We start from a 73-residue minibinder that lays its first strand along an edge strand of its target, an ATP-binding protein from the Chlorobium/Pelodictyon group. Nothing here is measured: every structure and every effect on binding is a computed prediction.

The target's sequence is: MGECVITVRGSVDAYEALREEVRLFAAEEGYGRDFCGQLQLSLKELFVNAVRHGNRGMEHLRITFRFQASLEANGPVLRVSVTDCGSGFALADLADPTSPQFLLRSSGRGMYIISSIAEIVGVERHGPGCTLRLRYAPY

The starting binder is: QPTRPVMILEDASVVDLDDVEEELGVRILSAEAEIDPLDDDGTEYAVVVRLQTDSGRARVRARVPDPDEFELR

Structure prediction before any mutation:
């Protein structure tokens, strides 16, 4: 069971390279095609939100994805975390009911898509950034 | 199994291995770059730099605006 850390600098145009790296990871873990498609859909929404809202379009700031595959009692689990470095609005703040930005959680289809595919496990603030943690059940 | 780091840049005419070492927090032991067209017309290019490091394998990906001027240093 593998672990991959992907650090991305750039605009939303960097998504295609992220998509390819996620495809390679999913293939190495043996995930099915339908799950891979849903994983990619949710990661696109996570990436776009991290760039636009977390980093507020500042292309020098990093977005870090960590993928951790494991086999648990009920089958395969994939844990994904997304960390931005921005001081602005972050996707993780919309998912946290204790966040002052919680009232903005209806601000688009992104959270609807993500929550239909993965369990949002937690959100953490770190200095200038925020980390959103997710759990998937690969099939 | 060790963590596999990947660095994605939007565009690069130069990939500087000292900068990559700093960004990824690794010591690079060897590096190989492969530049390929992204489309059938050969108007878009990308590089994949495959790294052997003191912590395992790593990769850098970027779009390459001009493959004739790309430099790995």
């Amino acid at each position: 069971m593998g672990e991959c850390v992907i650090t991305v600098r750039g605009s939303v145009d960097a998504y295609e390279a992220l998509r390819e790296e996620v495809r390679l990871f999913a293939a190495e873990e043996g995930y099915g095609r339908d799950f891979c498609g849903q994983l990619q859909l949710s990661l696109k929404e996570l990436f776009v939100n991290a760039v636009r809202h977390g980093n507020r379009g500042m292309e020098h700031l990093r977005i870090t994805f960590r993928f951790q595959a494991s086999l648990e009692a009920n089958g395969p689990v994939l844990r994904v975390s997304v960390t931005d470095c921005g001081s602005g609005f972050a996707l993780a703040d919309l998912a946290d009911p204790t966040s002052p930005q919680f009232l903005l959680r209806s601000s688009g289809r992104g959270m609807y898509i993500i929550s239909s595919i993965a369990e949002i496990v937690g959100v953490e603030r770190h200095g200038p950034g925020c980390t959103l943690r997710l759990r998937y059940a690969p099939y | 199994q060790p963590t596999r780091p990947v660095m994605i840049l939007e565009d690069a005419s130069v990939v500087d291995l000292d900068d990559v070492e700093e960004e990824l927090g690794v010591r690079i032991l060897s590096a190989e770059a492969e530049i390929d067209p992204l489309d059938d017309d050969g108007t878009e290019y990308a590089v994949v730099v495959r790294l052997q490091t003191d912590s395992g394998r790593a990769r850098v990906r970027a779009r390459v605006p001009d493959p004739d001027e790309f430099e790995l240093r």

The binder's R4, V6 and I8 make backbone hydrogen bonds along the target's E3, V5, T7 and R9. Beside this strand runs a target helix, where the binder's I8 rests against A17 and L18, its R4 pairs with E28, and its R59 and R61 form salt bridges with E21. From the binder's own helix, E23 reaches the target's R62.

## Mutant 1: positions 5 and 10

We change the binder's P to L at position 5 and E to A at position 10, and predicted binding comes out better than at the start. Proline only grazes the target's V5, whereas leucine nestles against it. Alanine gives up the glutamate's hydrogen bonds to the target's S11, but also removes a negative charge near its D13 and E59. Either mutation could account for the gain, and both enter the current lead.

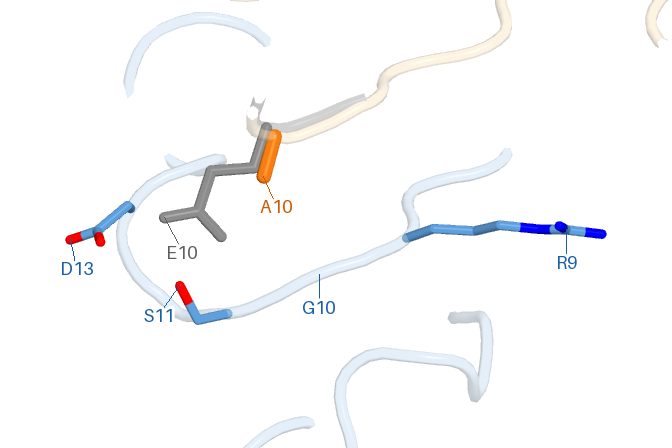
E to A at position 10 near the target's R9, G10, S11 and D13, with the old side chain gray, the new one orange and target residues blue. These views use one predicted model apiece and draw its polar contacts as dashes; the description keeps to bonds found in a majority of the models.

## Mutant 2: positions 4 and 6

Next come R to Q at position 4 and V to P at position 6, and modelled binding worsens sharply. The binder can no longer be placed reliably. Glutamine lacks the charge that pairs with the target's E28, and proline lacks the backbone NH used in strand pairing, so either may be responsible.

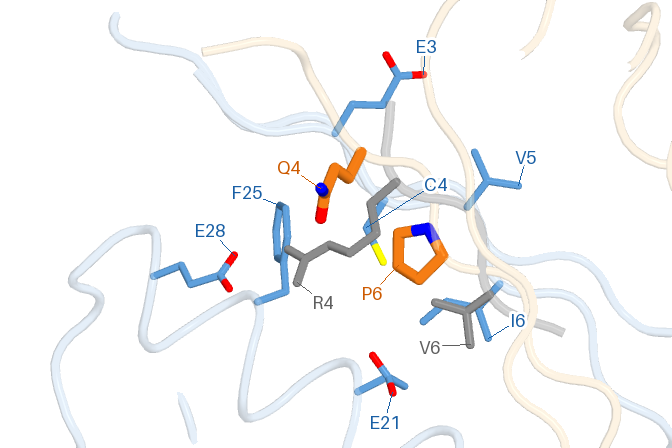
R to Q at position 4 and V to P at position 6, with the target's E3 to I6, E21, F25 and E28.

## Mutant 3: position 7

With M to L at position 7, predicted binding improves over the current lead. Methionine merely brushes the target's T7, while leucine sits against both T7 and R9. Its branched, less flexible side chain probably fits this face of the strand more snugly. We carry it forward.

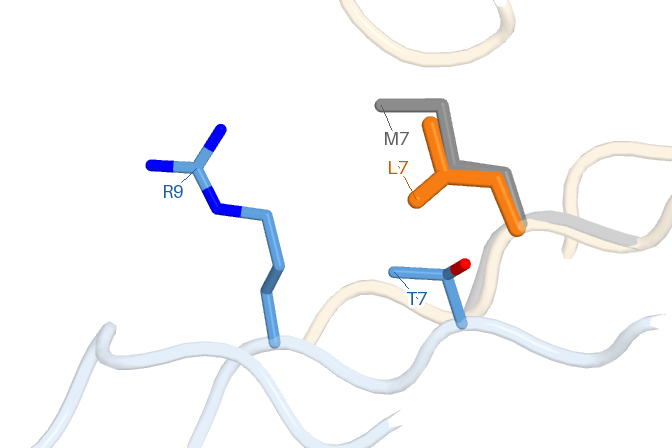
M to L at position 7, beside the target's T7 and R9.

## Mutant 4: positions 4 and 7

R to Y at position 4 with L to N at position 7 appears highly detrimental to predicted binding. No dependable bound structure emerges. Tyrosine cannot form the salt bridge to the target's E28, and polar asparagine seems a poor substitute for leucine against its T7 and R9. We keep the current lead.

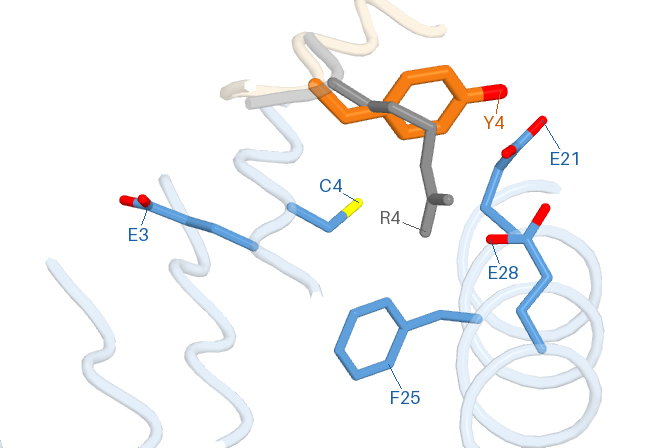
R to Y at position 4, with the target's E3, C4, E21, F25 and E28.

## Mutant 5: positions 1 and 23

Q to F at position 1 with E to L at position 23 is predicted to bind far worse than the current lead. Neither residue at position 1 keeps a lasting contact with the target. In the lead, E23 forms salt bridges with the target's R9 and R62. Leucine still leans on R62 but has no charge to offer, which is the likelier source of the loss.

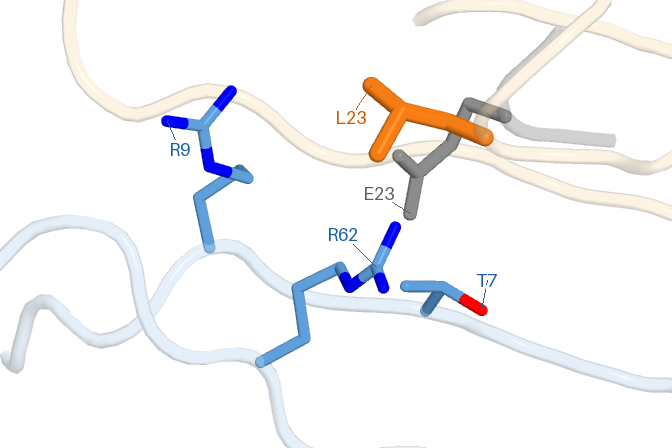
E to L at position 23, with the target's T7, R9 and R62.

## Mutant 6: positions 4 and 10

Now we take R to Y at position 4 with A to Y at position 10, and computed binding worsens. Y4 preserves the strand pairing and touches the target's C4, but the salt bridge to E28 is gone. Y10 reaches the target's A14, without the backbone hydrogen bond to R9 that A10 makes in the lead. The new nonpolar contacts apparently do not repay these losses.

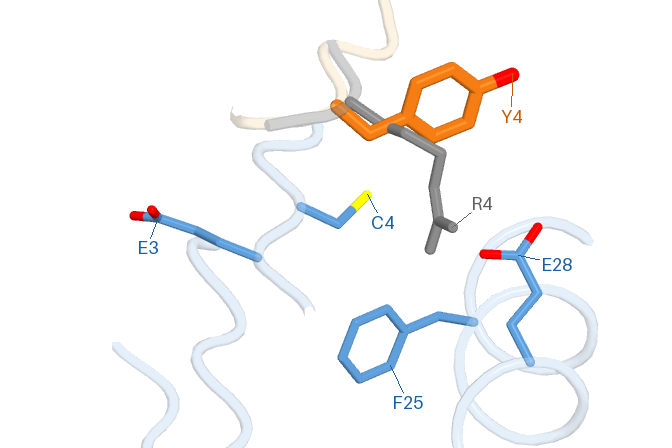
R to Y at position 4, with the target's E3, C4, F25 and E28.

## Mutant 7: positions 23 and 63

For E to Q at position 23 with R to Y at position 63, predicted binding deteriorates badly. The binder's placement becomes uncertain, so we cannot read new contacts. Its R63 only skims the target's D13 in the lead. That casts more suspicion on glutamine, which keeps the shape of E23 without the charge that attracts the target's arginines.

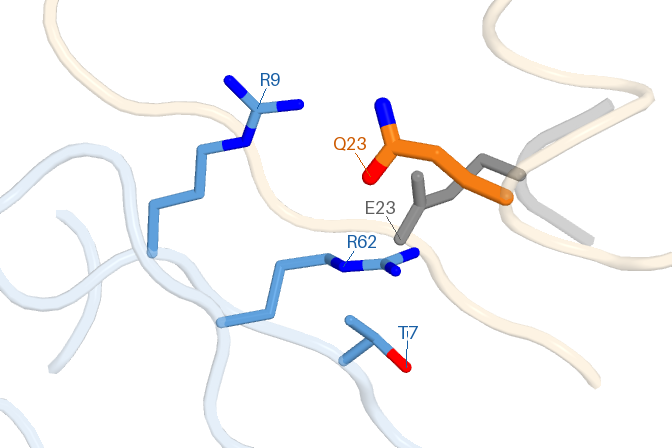
E to Q at position 23, with the target's T7, R9 and R62.

## Mutant 8: positions 10 and 59

A to E at position 10 with R to Q at position 59 looks very damaging to modelled binding. The restored glutamate hydrogen-bonds to the target's S11, but again sits near the negative D13. Q59 offers the target's E21 a neutral hydrogen bond in place of a salt bridge, and the binder's R61 slips off the target's A17. Both mutations plausibly worsen the charge match.

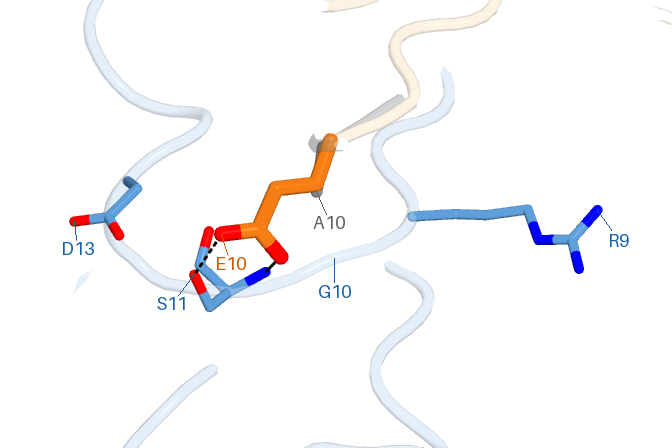
A to E at position 10, with the target's R9, G10, S11 and D13.

## Mutant 9: positions 7 and 59

Set against the current lead, L to A at position 7 with R to I at position 59 has far worse predicted binding. Alanine hardly reaches the target's T7, and isoleucine loses hold of its E21. The binder's R4 gains contact with the target's C4, but L9 leaves R9 and E23 loses its salt bridge to R62. The disturbance seems to spread beyond the mutated sites.

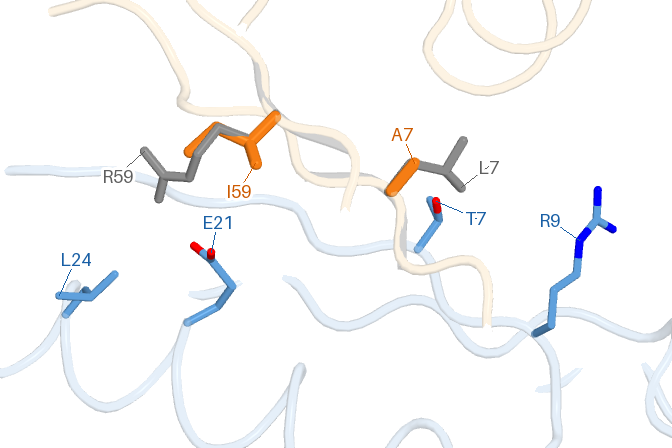
L to A at position 7 and R to I at position 59, with the target's T7, R9, E21 and L24.

## Mutant 10: positions 10 and 23

We turn to A to M at position 10 with E to R at position 23, where predicted binding worsens. Methionine spreads over the target's R9, D13 and A14, without alanine's backbone hydrogen bond. R23 replaces the salt bridges with a positive charge beside the target's R62, a likely repulsion. The binder's R63 gains a salt bridge to D13, while its L9 and R61 lose nonpolar contacts.

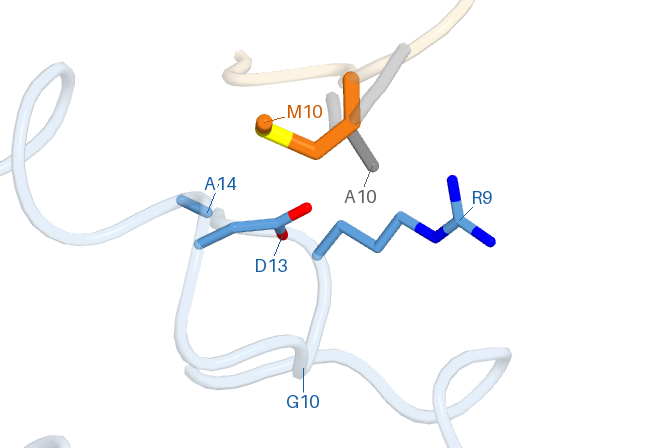
A to M at position 10, with the target's R9, G10, D13 and A14.

## Mutant 11: position 23

With E to K at position 23 alone, computed binding deteriorates steeply. Lysine scarcely meets the target's R62, and the salt bridges vanish. The binder's L9 also leaves the target's R9, and its D11 and R63 both approach the target's D13. This isolates position 23 and suggests that its negative charge matters. The contacts do not explain why the previous mutant, also positive here, suffers less.

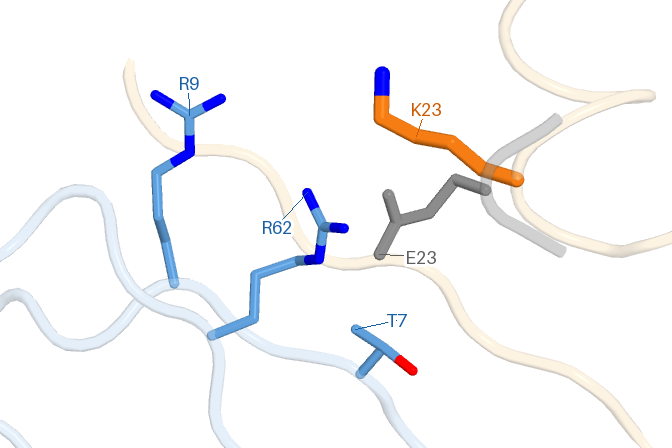
E to K at position 23, with the target's T7, R9 and R62.

## Mutant 12: positions 10 and 59

A to E at position 10 with R to M at position 59 appears strongly detrimental to predicted binding. Glutamate again hydrogen-bonds to the target's S11. Methionine only brushes its E21, and the binder's R61 again loses A17. No repulsion stands out at position 10 this time, which points toward the missing salt bridge, though we have not changed R59 alone.

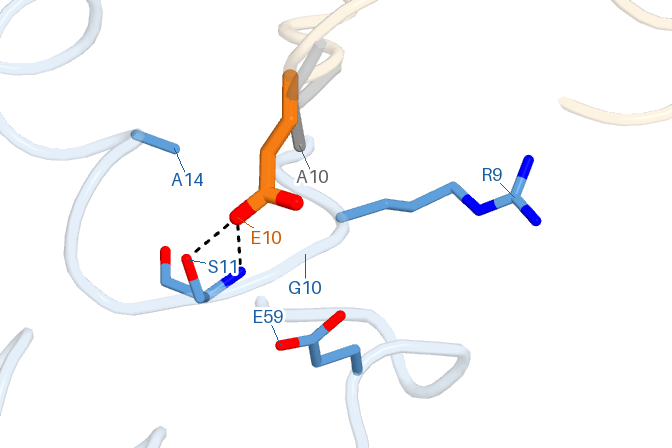
A to E at position 10, with the target's R9, G10, S11, A14 and E59.

## Mutant 13: positions 8 and 61

I to V at position 8 with R to W at position 61 is judged far worse than the current lead in modelled binding. Valine keeps the strand pairing but, being shorter, no longer reaches the target's I6 and L18. Tryptophan lies against the target's A17 and E20, and hydrogen-bonds to E21 where arginine makes a salt bridge. Looser packing and lost charge may both contribute, despite a new salt bridge from the binder's R63 to D13.

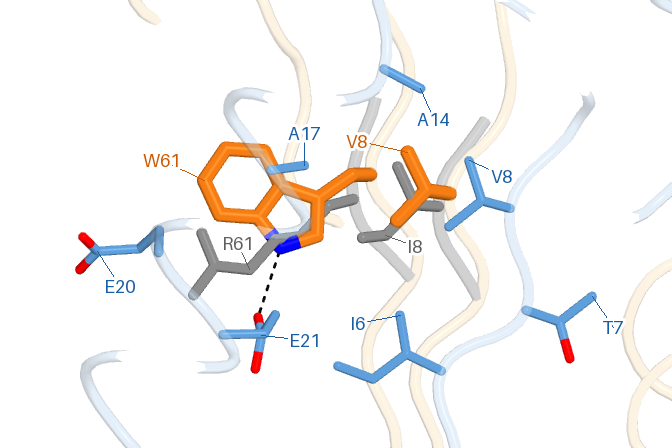
I to V at position 8 and R to W at position 61, with the target's I6, T7, V8, A14, A17, E20 and E21.

## Mutant 14: positions 8 and 13

Here we have I to E at position 8 and S to A at position 13, and predicted binding falls heavily. The complex has no trustworthy arrangement. The binder's S13 has no persistent target contact, whereas I8 fills a hydrophobic patch formed by the target's I6, V8, A14, A17 and L18. Putting a charge into that patch is the probable cause.

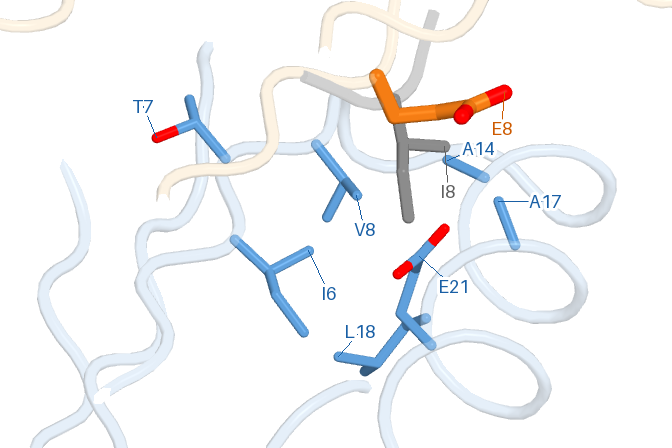
I to E at position 8, with the target's I6, T7, V8, A14, A17, L18 and E21.

## Mutant 15: positions 6 and 61

For V to L at position 6 with R to V at position 61, computed binding drops far below the current lead. Again the binder finds no convincing position. Leucine may crowd the space that V6 occupies against the target's I6 and E21, while valine at position 61 cannot form a salt bridge with E21. We cannot separate these effects.

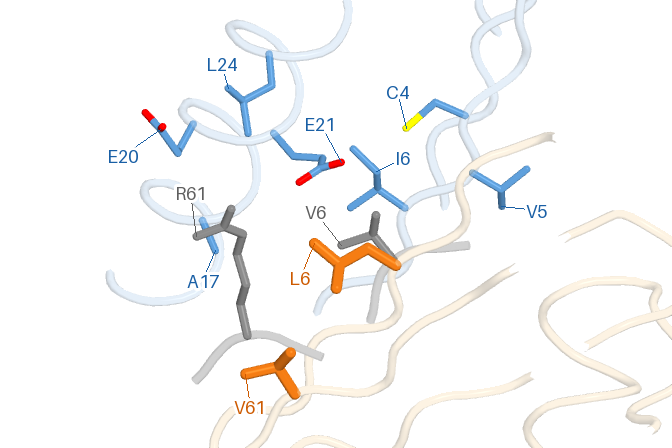
V to L at position 6 and R to V at position 61, with the target's C4, V5, I6, A17, E20, E21 and L24.

## Mutant 16: position 63

R to K at position 63 appears inconsequential for predicted binding. Arginine only just reaches the target's D13, and lysine makes no lasting contact, so there is probably little to lose. The binder's L9 also slips off the target's R9 without evident cost. The current lead stays.

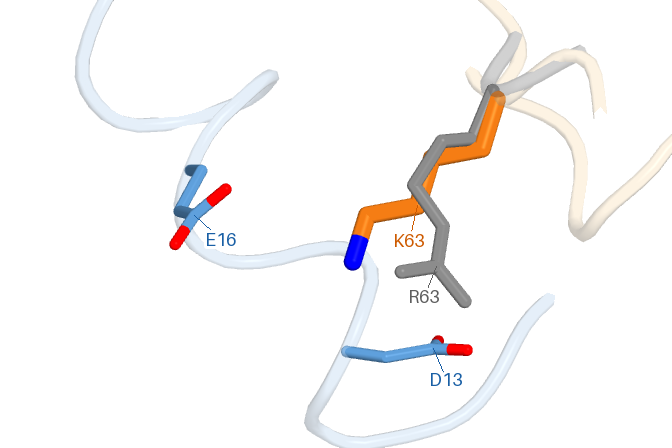
R to K at position 63, near the target's D13 and E16.

## Mutant 17: position 7

L to E at position 7 is predicted to bind worse than the current lead. We might expect glutamate to pair with the target's R9, but it only grazes R9 and T7. Leucine's close nonpolar fit seems to be worth more here than an opposite charge nearby.

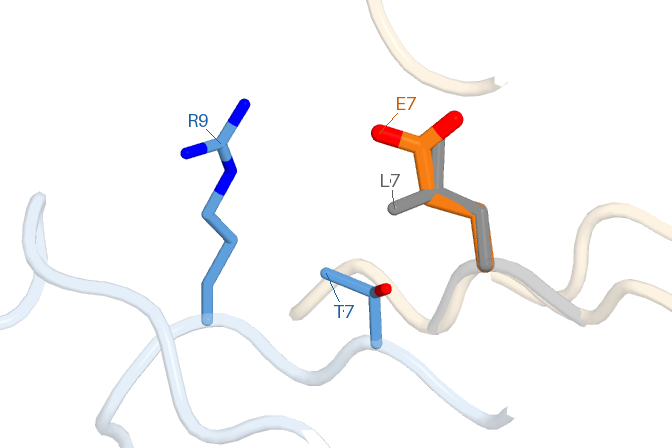
L to E at position 7, beside the target's T7 and R9.

## Mutant 18: position 6

With V to A at position 6, modelled binding holds about level. Alanine keeps the backbone hydrogen bonds to the target's V5 and T7 and still contacts its I6 and E21, while the binder's R4 settles against E28. A small side chain apparently suffices. With no clear gain, we retain valine.

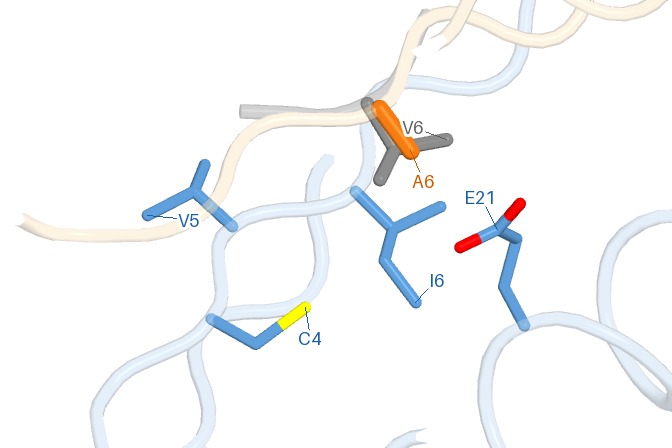
V to A at position 6, with the target's C4, V5, I6 and E21.

## What this target wants

The best design is mutant 3, which carries P to L at position 5, M to L at position 7 and E to A at position 10. It is predicted to bind far better than the start, with a confidently modelled interface.

Its sequence is: QPTRLVLILADASVVDLDDVEEELGVRILSAEAEIDPLDDDGTEYAVVVRLQTDSGRARVRARVPDPDEFELR

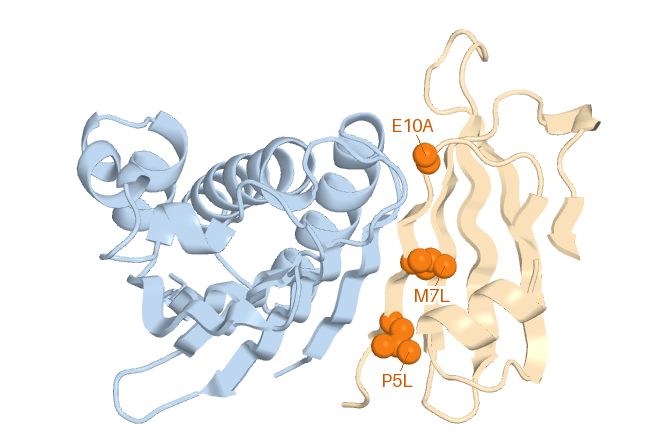
The whole final complex, with the target pale blue, the binder pale orange and the side chains that differ from the start as orange spheres.

The predictions favor a binder strand that pairs with the target from E3 to R9 and presents well-fitted nonpolar side chains. That means leucine at position 7 against the target's T7 and R9, isoleucine at position 8 in the patch between strand and helix, and valine or alanine at position 6. Leucine at position 5 and alanine at position 10 also belong to the favored design, though they are introduced only as a pair.

Around that strand, the predictions favor opposite charges: glutamate at position 23 for the target's R9 and R62, arginine at position 4 for its E28, and arginines at positions 59 and 61 for its E21. The evidence is firmest for position 23, since those arginines change only alongside other mutations. Position 63 accepts arginine or lysine.

The clearest things to avoid, by these predictions, are a positive charge at position 23 and glutamate at position 7. On the less direct evidence of the double mutants, also avoid proline or leucine at position 6, a shorter or charged side chain at position 8, acidic or bulky residues at position 10, and neutral replacements for the residues that make the salt bridges.